The starting design was an antibody Fv set against an antitoxin Xre/MbcA/ParS toxin-binding domain-containing protein from Pseudomonas.

Target: MHLCVEFRENKIDKQVLEAATSLFGGDKQKALNWLNSPARALGGVKPVDASTNDVLLLINRLEYGVLQ

Starting design: VH: EVQLLESGGGLVQPGGSLRLSCAASGFIDEFDELSWVRQAPGKGLEWVSSINLDIGATYYADSVKGRFTISRDNSKNTLYLQMNSLRAEDTAVYYCARIIDDDDDDPYQFVVWGQGTTVTVSS VL: QAVLTQPASLSASPGASASLTCTLRSGINVGNYGIYWYQQKPGSPPQYLLRYYSDSDKQQGSGVPSRFSGSKDASANAGILLISGLQSEDEADYYCMIKYKNRYVFGGGTKLTVL

In silico complex, binder last:
């Protein structure tokens, strides 16, 4: 039980965690909670289970509203 | 078809508090994001605050950060703006809005502005 | 320095065209942003006109006539709202806006007078 909890954060891509933390105004805990929750924009997939590129694109759209 | 209606404006002294409400004609959770935008008399539009209803993130303009709080109450189908430590410069018409449109045909994703509610901060 | 700068006023004749500029601050490249435009008449809320990112990524607001169009001038670092065939009803305030770092940033607005 305790070991399973410890591995969750270490498996998150560093770029994704930084981008998600910025999305939540520097609140890392809210970012981690969102990354581990089903996301409507990802078809119900959790961000941690989606591709890094898909998650970074979603975060960019949320922050800037543009599709590059 | 989808409508937003603000209420709760009024006259208040500097340092006072007000809570603005924004009622949706449908369910508030159908929106992906809602915002408060204000306009001081004779001045331009100023974004105040937004809430992303899908991810639960809230955002504030620097001029109001720490004094204003955006929130929702799904049981009352209402968006709120709690305004504390009010200053004369907060005097404005406050609009509740979805301010951008995406290419979705969902009416909750179209631009919609309420009629506004007036806040006057004066001694 | 303001993030978005618009001229305070502009005048043009009926039937002519008006070109309204929205200049981004140095260090913020217009090529990377969708530029949103709103029209506001006295006593009314703003009305959405259009968004322009590129010729292949743009959106006209519902019911907005095609004589309203968006573009960019990269050399001026500016978004452009073009209103052709000006009508008296086009007399209004016009605002540009971008989404930047989770914030919505409006320009100061341009009062368009149709003489």
């Amino acid at each position: 039980m305790h070991l399973c909890v410890e591995f969750r954060e270490n498996k998150i891509d560093k770029q994704v965690l930084e981008a998600a933390t910025s999305l939540f105004g520097g609140d890392k805990q809210k970012a981690l909670n969102w990354l581990n929750s089903p996301a409507r924009a990802l078809g119900g997939v959790k961000p941690v289970d989606a591709s890094t590129n898909d998650v970074l694109l979603l975060i960019n759209r949320l922050e800037y509203g543009v599709l590059q | 078809e989808v409508q937003l209606l603000e209420s709760g404006g009024g006259l208040v002294q500097p340092g006072g508090s007000l809570r603005l409400s924004c009622a949706a004609s449908g369910f508030i959770d159908e929106f992906d994001e809602l915002s408060w935008v204000r306009q001081a008399p004779g001045k331009g539009l100023e974004w105040v605050s937004s809430i992303n209803l899908d991810i639960g993130a809230t955002y504030y303009a620097d001029s109001v950060k720490g004094r204003f709080t955006i929130s929702r109450d799904n049981s009352k189908n209402t968006l709120y703006l709690q305004m504390n430590s009010l200053r004369a410069e907060d005097t404005a018409v406050y609009y509740c809005a979805r301010i951008i449109d995406d290419d979705d045909d969902d009416p909750y994703q179209f631009v919609v502005w309420g009629q506004g509610t007036t806040v006057t901060v004066s001694s | 320095q303001a993030v978005l700068t618009q001229p305070a006023s502009l005048s043009a004749s009926p039937g002519a065209s008006a070109s309204l500029t929205c200049t981004l601050r140095s260090g913020i490249n217009v090529g990377n942003y969708g530029i949103y435009w709103y029209q506001q008449k006295p006593g009314s809320p703003p009305q959405y006109l259009l968004r322009y990112y590129s010729d292949s990524d743009k959106q006209q607001g519902s019911g907005v006539p095609s004589r309203f169009s968006g573009s960019k001038d990269a050399s001026a670092n500016a978004g452009i709202l073009l209103i052709s065939g000006l009508q008296s009803e086009d007399e209004a305030d016009y605002y540009c806006m971008i989404k930047y770092k989770n914030r919505y940033v409006f320009g100061g607005g341009t009062k368009l007078t149709v003489l």

Numbering runs sequentially along each chain. In CDR-H2, heavy-chain Ile55, Ala57 and Tyr59 gathered around a hydrophobic patch formed by target Leu23, Phe24 and Trp34, while heavy-chain Asp54 paired with target Arg40. The light-chain loops held the target's C-terminal stretch, from Leu62 to Gln68. Every structure and binding outcome here was computed rather than measured.

Each mutant was built on, and compared with, the best design so far, called the reference.

## Mutant 1: light-chain Lys99

Isoleucine went in place of light-chain Lys99, which hydrogen-bonded to the backbone of target Leu62 and lay against Glu63 and Tyr64. Following this swap, the antibody was predicted to bind far more weakly. No reliable bound arrangement emerged. Isoleucine's side chain cannot donate a hydrogen bond, which may explain the loss.

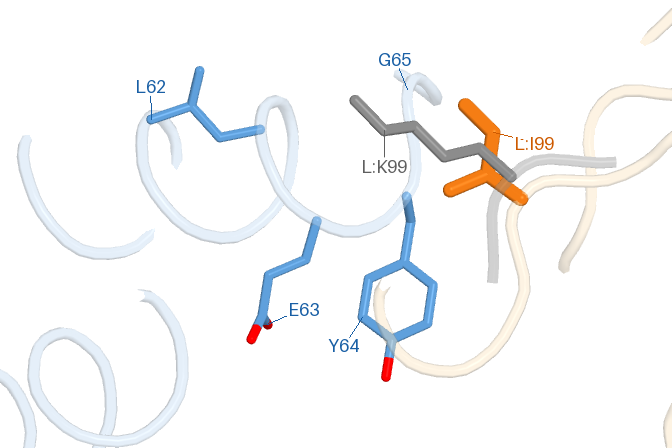
Isoleucine in place of light-chain Lys99, overlaid on the reference pose near target Leu62 to Gly65, with the old side chain gray, the new one orange and the target blue. Here and below, any dashes link polar atoms that lie close in one sampled model; the text goes by what most predictions agree on, which may be fewer bonds.

## Mutant 2: CDR-H2 and CDR-L3

Lysine replaced heavy-chain Asn52, which grazed target Leu62, and glutamate replaced heavy-chain Asp54, the partner of target Arg40. Serine replaced light-chain Asn102, which rested on target Glu63 and shared a backbone hydrogen bond with it. The result was a looser predicted binder than the reference.

Heavy-chain Lys52 bonded to the backbone of target Leu62, heavy-chain Glu54 switched to target Arg61, and the serine kept the backbone bond. CDR-H1 also gained contacts with target Arg40 and Ala41, so the contacts did not readily explain the decline.

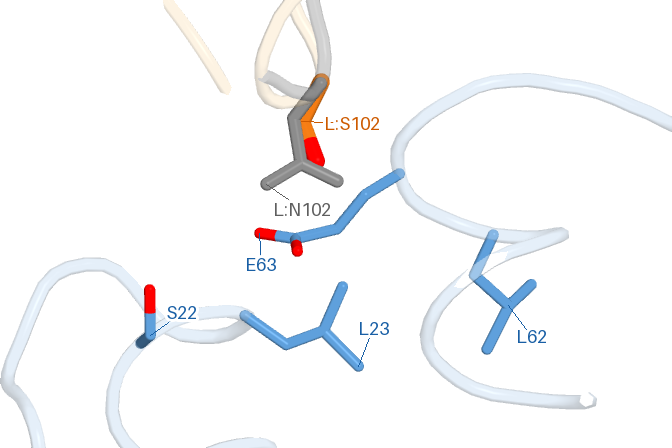
Serine in place of light-chain Asn102, near target Ser22, Leu23, Leu62 and Glu63.

## Mutant 3: heavy-chain Ile55

Leucine went in place of heavy-chain Ile55, which nestled against target Leu23, Phe24 and Trp34. The modelled grip on the target loosened. Leucine kept those neighbors and also reached target Leu62, suggesting that side-chain shape mattered here beyond simply making contact.

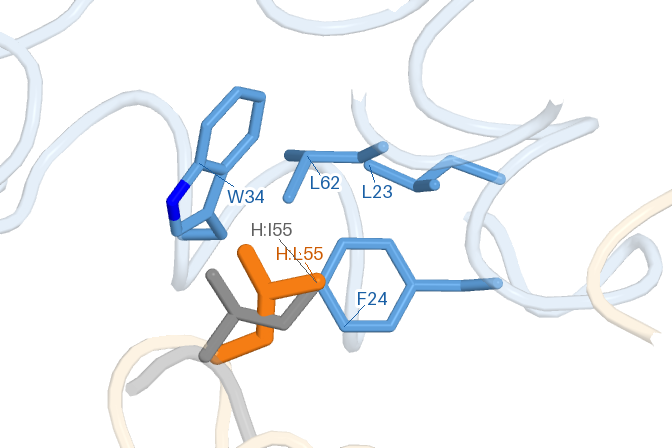
Leucine in place of heavy-chain Ile55, among target Leu23, Phe24, Trp34 and Leu62.

## Mutant 4: CDR-L1 and CDR-L3

Three light-chain swaps came together: glycine for Asn32, which brushed target Val66; phenylalanine for Tyr33, which leaned on target Tyr64; and isoleucine for Lys99, the hydrogen-bond donor to target Leu62. Built into the reference, they greatly loosened predicted binding, and the complex could not be placed with confidence. The isoleucine had been very costly alone and probably sufficed to explain this.

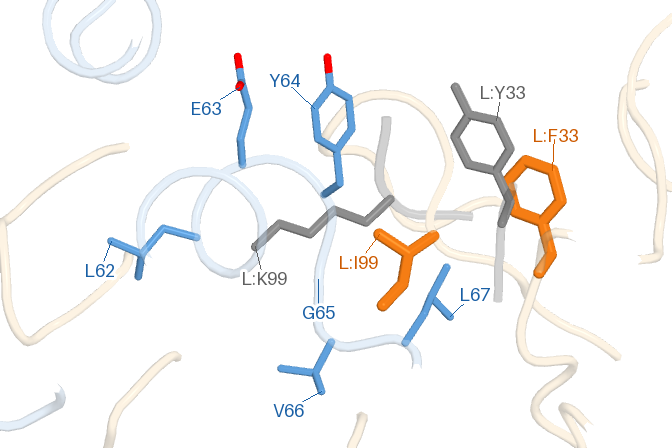
Isoleucine and phenylalanine in place of light-chain Lys99 and Tyr33, beside target Leu62 to Leu67.

## Mutant 5: CDR-H2 and CDR-L3

Leucine replaced heavy-chain Ile55 on the hydrophobic patch, while phenylalanine and tyrosine replaced light-chain Lys99 and Asn102, which bonded to target Leu62 and Glu63. With these swaps, the complex was expected to form far less readily. Its geometry was uncertain. Losing the lysine's hydrogen bond was a plausible cause, though neither new ring was tested alone.

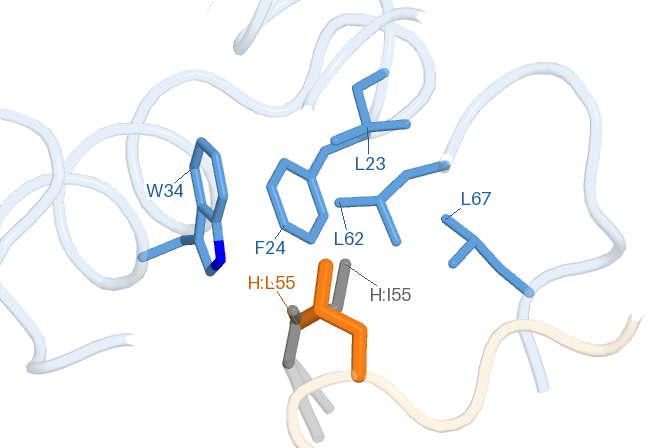
Leucine in place of heavy-chain Ile55, with target Leu23, Phe24, Trp34, Leu62 and Leu67.

## Mutant 6: heavy-chain Ile55

Valine went in place of heavy-chain Ile55, shortening the side chain that met target Leu23, Phe24 and Trp34. This mutant was predicted to bind far less tightly than the reference, and gave no dependable pose. Valine keeps isoleucine's branching near the backbone and leucine keeps its size, so the patch seemed to prefer both together.

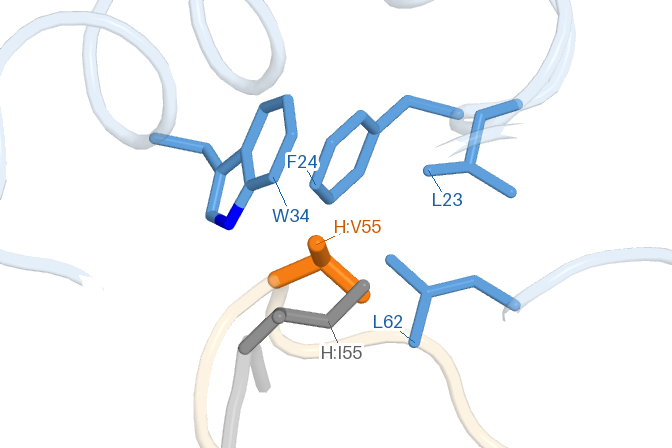
Valine in place of heavy-chain Ile55, facing target Leu23, Phe24, Trp34 and Leu62.

## Mutant 7: light-chain Asn102

Serine alone went in place of light-chain Asn102, which touched target Glu63 and bonded to it backbone to backbone. Following this swap, predicted binding was stronger, and the mutant became the reference. The backbone bond survived while the packing disappeared. Perhaps a smaller side chain let the two backbones meet more comfortably.

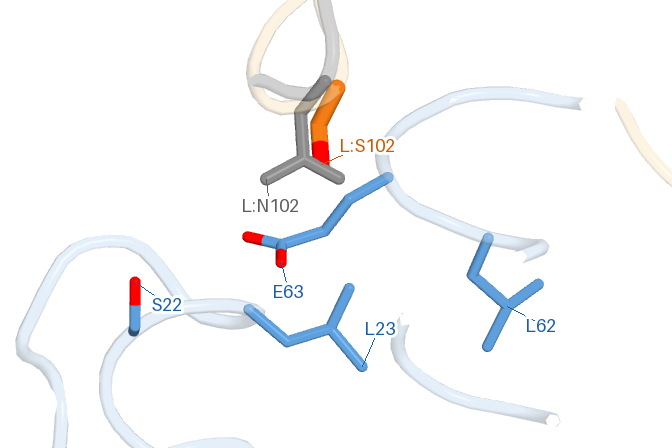
Serine in place of light-chain Asn102, beside target Ser22, Leu23, Leu62 and Glu63.

## Mutant 8: heavy-chain Asp54

Glutamate replaced heavy-chain Asp54, which formed a salt bridge with target Arg40. The result was about as tight a predicted binder as the reference, which stayed unchanged. The longer acid paired with target Arg61 instead, apparently an even trade. With glutamate tolerated and serine helpful, heavy-chain Lys52 became the likeliest burden in mutant 2, possibly by bringing positive charge near the target's arginines.

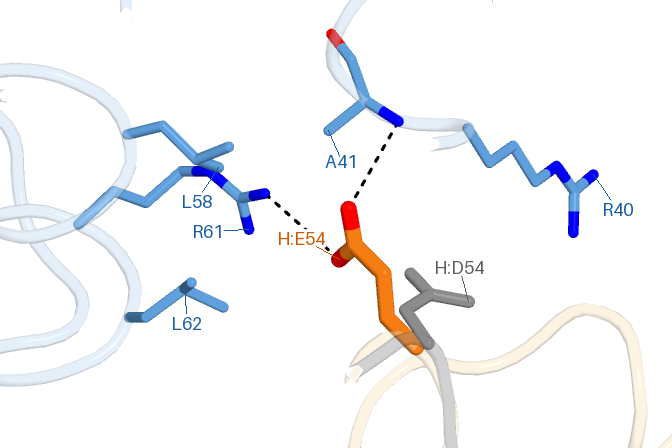
Glutamate in place of heavy-chain Asp54, near target Arg40 and Arg61.

## Mutant 9: CDR-H1 and CDR-L3

Arginine replaced heavy-chain Phe31, which skimmed target Arg40. Glycine and asparagine replaced light-chain Lys99 and Ser102, which held the backbone of target Leu62 and Glu63. The computed grip loosened sharply, leaving no trustworthy structure. Removing the lysine, undoing the helpful serine and placing like charges together could all have contributed.

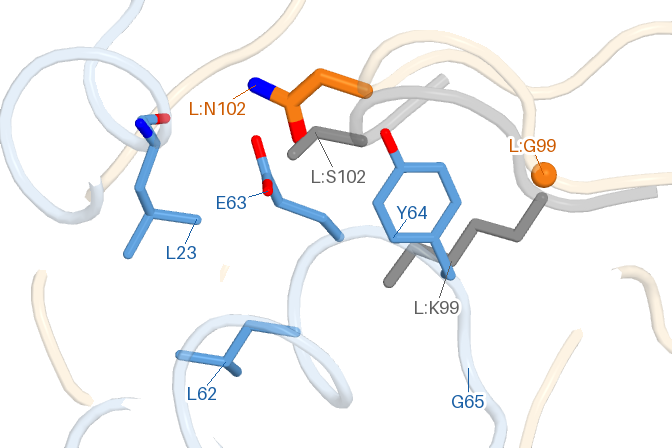
Asparagine and glycine in place of light-chain Ser102 and Lys99, overlaid on the reference pose near target Leu62 to Gly65.

## Mutant 10: heavy-chain Phe31

Tyrosine went in place of heavy-chain Phe31, at the fringe of target Arg40. Introduced into the reference, the swap roughly preserved predicted binding and was not carried forward. Tyrosine made the same glancing contact, so its hydroxyl probably had little to do.

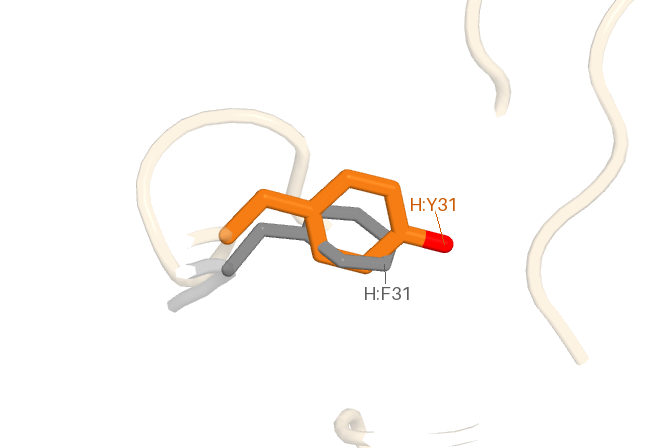
Tyrosine in place of heavy-chain Phe31, with no target residue close enough to draw.

## Mutant 11: CDR-L1 and CDR-L3

Arginines replaced light-chain Gly34, which just reached target Val66, and light-chain Tyr100, which lay against target Tyr64. Lysine replaced light-chain Ser102, the backbone partner of target Glu63. With these changes, the complex was predicted to form much less readily. No clear binding mode emerged. Long, charged side chains may have crowded the small positions, and an aromatic partner for target Tyr64 was gone.

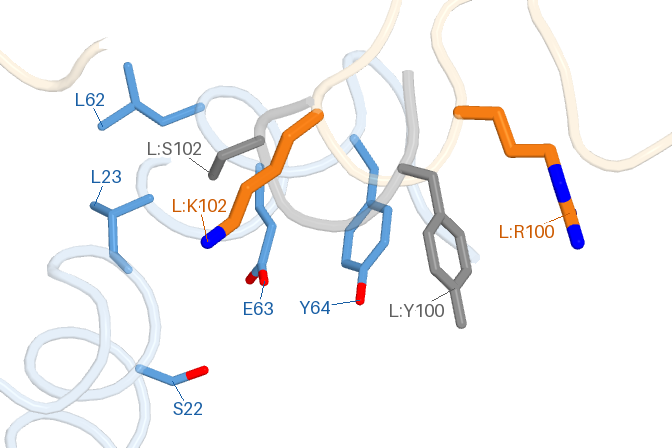
Lysine and arginine in place of light-chain Ser102 and Tyr100, near target Glu63 and Tyr64.

## Mutant 12: heavy-chain Tyr59

Methionine went in place of heavy-chain Tyr59, which hydrogen-bonded to the backbone of target Leu23. The mutant was expected to bind far less tightly than the reference, and its position on the target was unresolved. Methionine lacks both the hydroxyl and the rigid ring that aims it, and either might have mattered.

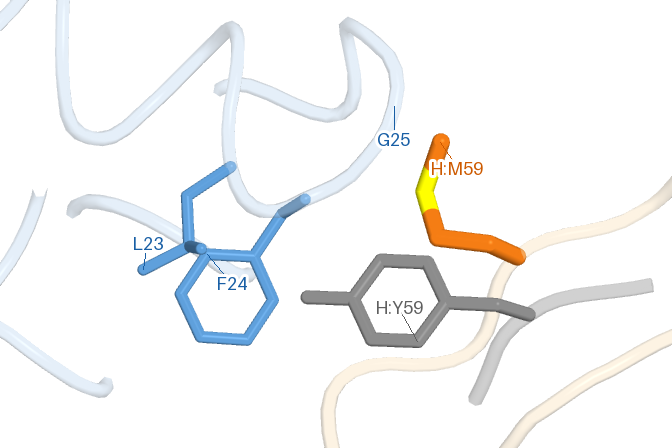
Methionine in place of heavy-chain Tyr59, beside target Leu23, Phe24 and Gly25.

## Mutant 13: across CDR-H2

This mutant combined heavy-chain swaps: glutamate for Asp54, paired with target Arg40; valine for Ile55, which now touched target Leu62 as well as the patch; and glutamine for Tyr59, bonded to target Leu23. Following these swaps, modelled binding was far weaker.

Glutamine kept the hydrogen bond, but glutamate found no salt bridge and valine retained only target Phe24 and Trp34. That thinner packing fitted valine's earlier result, although the blame could not be divided.

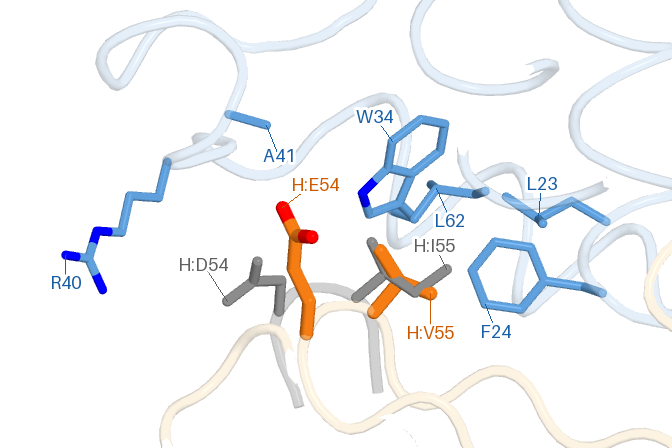
Valine and glutamate in place of heavy-chain Ile55 and Asp54, near target Phe24, Trp34, Arg40 and Leu62.

## Mutant 14: light-chain Tyr33

Phenylalanine went in place of light-chain Tyr33, which rested against target Tyr64. The result was a tighter predicted binder and became the reference. The contact persisted, with no new one to explain the gain. Possibly the hydroxyl had been shielded from water without finding a partner. Mutant 4 had concealed this benefit.

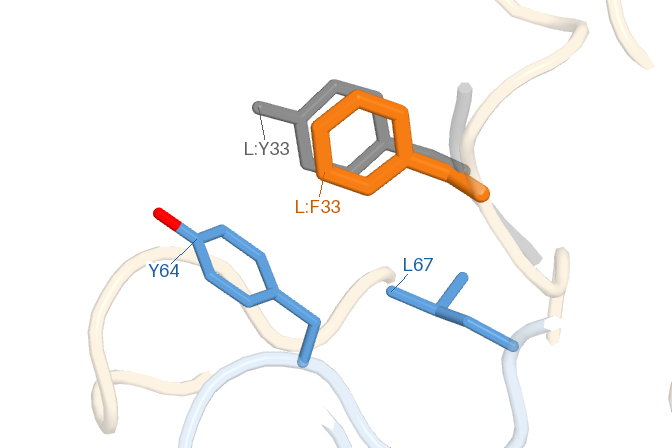
Phenylalanine in place of light-chain Tyr33, with target Tyr64 and Leu67.

## Mutant 15: heavy-chain loops and light-chain framework

Tryptophan replaced heavy-chain Phe31, which grazed target Arg40, and leucine replaced heavy-chain Ala57, which sat against target Phe24. Histidine replaced light-chain Arg51, a framework residue contacting target Val66. The predicted grip loosened greatly.

Neither tryptophan nor histidine held a steady contact, though heavy-chain Asp29 gained a hydrogen bond to target Arg40. Leucine still met target Phe24, but heavy-chain Tyr59 lost its bond to target Leu23, perhaps displaced by the added bulk.

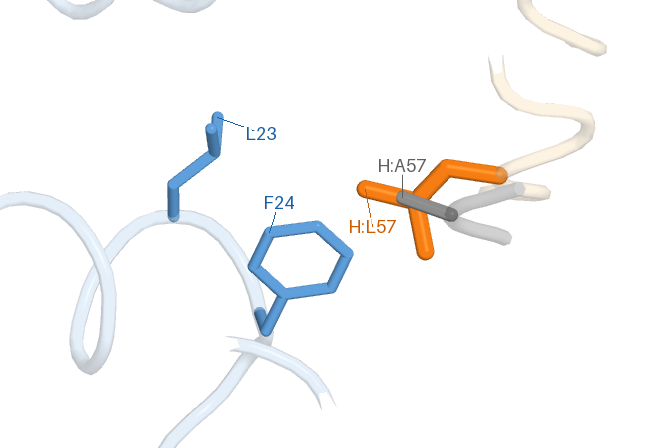
Leucine in place of heavy-chain Ala57, beside target Leu23 and Phe24.

## Mutant 16: CDR-H1, CDR-H2 and CDR-L1

Glutamate replaced heavy-chain Asp32, which brushed target Arg40, and aspartate replaced heavy-chain Gly56, which had no lasting target contact. Leucine replaced light-chain Tyr36, which skimmed target Gly65 and Val66. Engineered into the reference, the swaps tightened predicted binding, and all were carried forward.

Heavy-chain Glu32 formed a salt bridge with target Arg61, while the other new residues made no steady contact. Glutamate's extra reach was the likeliest benefit, but no mutant isolated it.

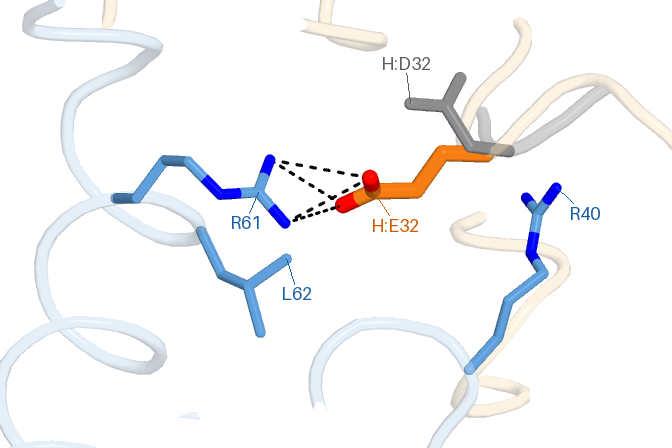
Glutamate in place of heavy-chain Asp32, near target Arg40, Arg61 and Leu62.

## Mutant 17: light-chain Asp57

Asparagine went in place of light-chain Asp57, which lay against target Gln68 and bonded to its backbone. With this swap, the complex was expected to form about as readily, and the reference stood. Asparagine kept those contacts and also bonded to the backbone of target Leu67. That extra bond may only have repaid the cost of displacing water.

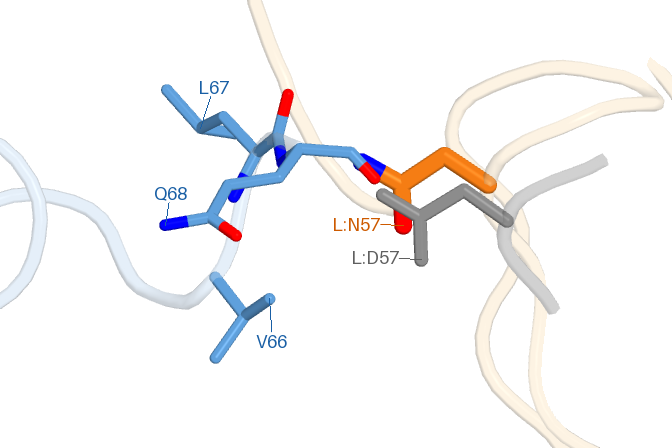
Asparagine in place of light-chain Asp57, alongside target Val66, Leu67 and Gln68.

## Mutant 18: CDR-H2 and CDR-L2

Aspartate replaced heavy-chain Ala57, against target Phe24, and glutamine replaced heavy-chain Tyr59, bonded to target Leu23. Phenylalanine replaced light-chain Tyr53, which by now rested on target Leu67. This mutant was predicted to bind far less tightly than the reference.

Glutamine made no stable contact, phenylalanine shifted to target Val66, and heavy-chain Ile55 lost target Leu23. Aspartate stayed against target Phe24, probably a poor setting for a charge, though the swaps' effects could not be separated.

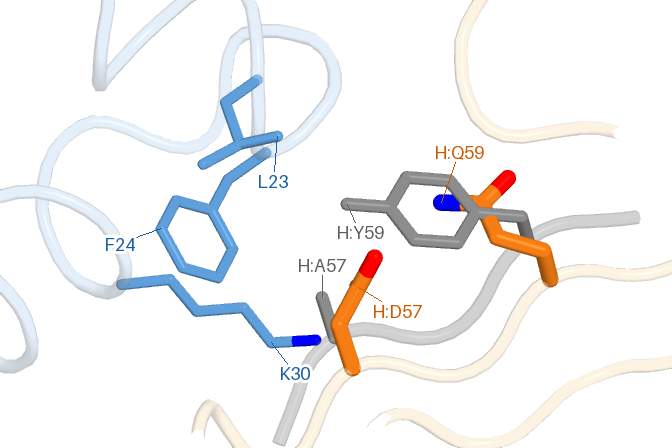
Aspartate and glutamine in place of heavy-chain Ala57 and Tyr59, near target Leu23, Phe24 and Lys30.

## What the predictions favored

The best design was mutant 16, with a confidently modelled interface and far better predicted binding than the start. It carried heavy-chain Glu32 and Asp56 and light-chain Phe33, Leu36 and Ser102.

Final design: VH: EVQLLESGGGLVQPGGSLRLSCAASGFIDEFEELSWVRQAPGKGLEWVSSINLDIDATYYADSVKGRFTISRDNSKNTLYLQMNSLRAEDTAVYYCARIIDDDDDDPYQFVVWGQGTTVTVSS VL: QAVLTQPASLSASPGASASLTCTLRSGINVGNFGILWYQQKPGSPPQYLLRYYSDSDKQQGSGVPSRFSGSKDASANAGILLISGLQSEDEADYYCMIKYKSRYVFGGGTKLTVL

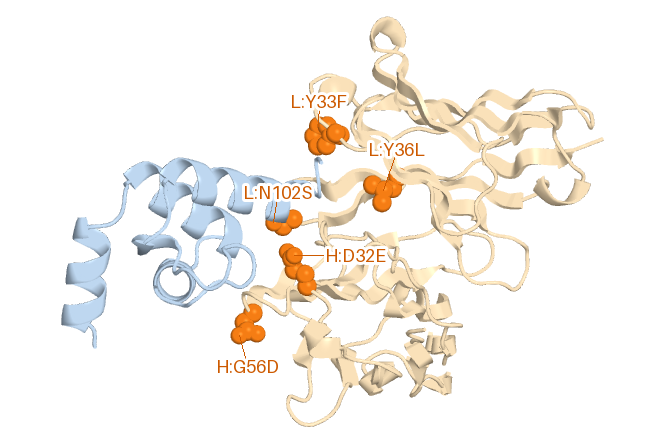
The final complex, with the target pale blue, the antibody pale orange and side chains that differ from the start as orange spheres.

At the target's hydrophobic patch, the predictions favored a close fit: heavy-chain Ile55 over leucine or valine, heavy-chain Tyr59 bonding to the backbone of target Leu23, and probably a small, uncharged residue at heavy-chain position 57. Nearby, they favored acids at heavy-chain positions 32 and 54, facing target Arg61 and Arg40.

Along the target's C-terminal stretch, they favored light-chain Lys99 bonding to target Leu62, a small serine at light-chain position 102 beside target Glu63, and the rings of light-chain Phe33 and Tyr100 around target Tyr64. Light-chain Tyr53 covered target Leu67, and either aspartate or asparagine served at light-chain position 57.

The clearest things to avoid were replacing light-chain Lys99, reshaping heavy-chain Ile55 and removing heavy-chain Tyr59, since every mutant that did so had weaker predicted binding. Added bulk or charge at the small interface positions also looked risky, although that evidence came only from combined swaps.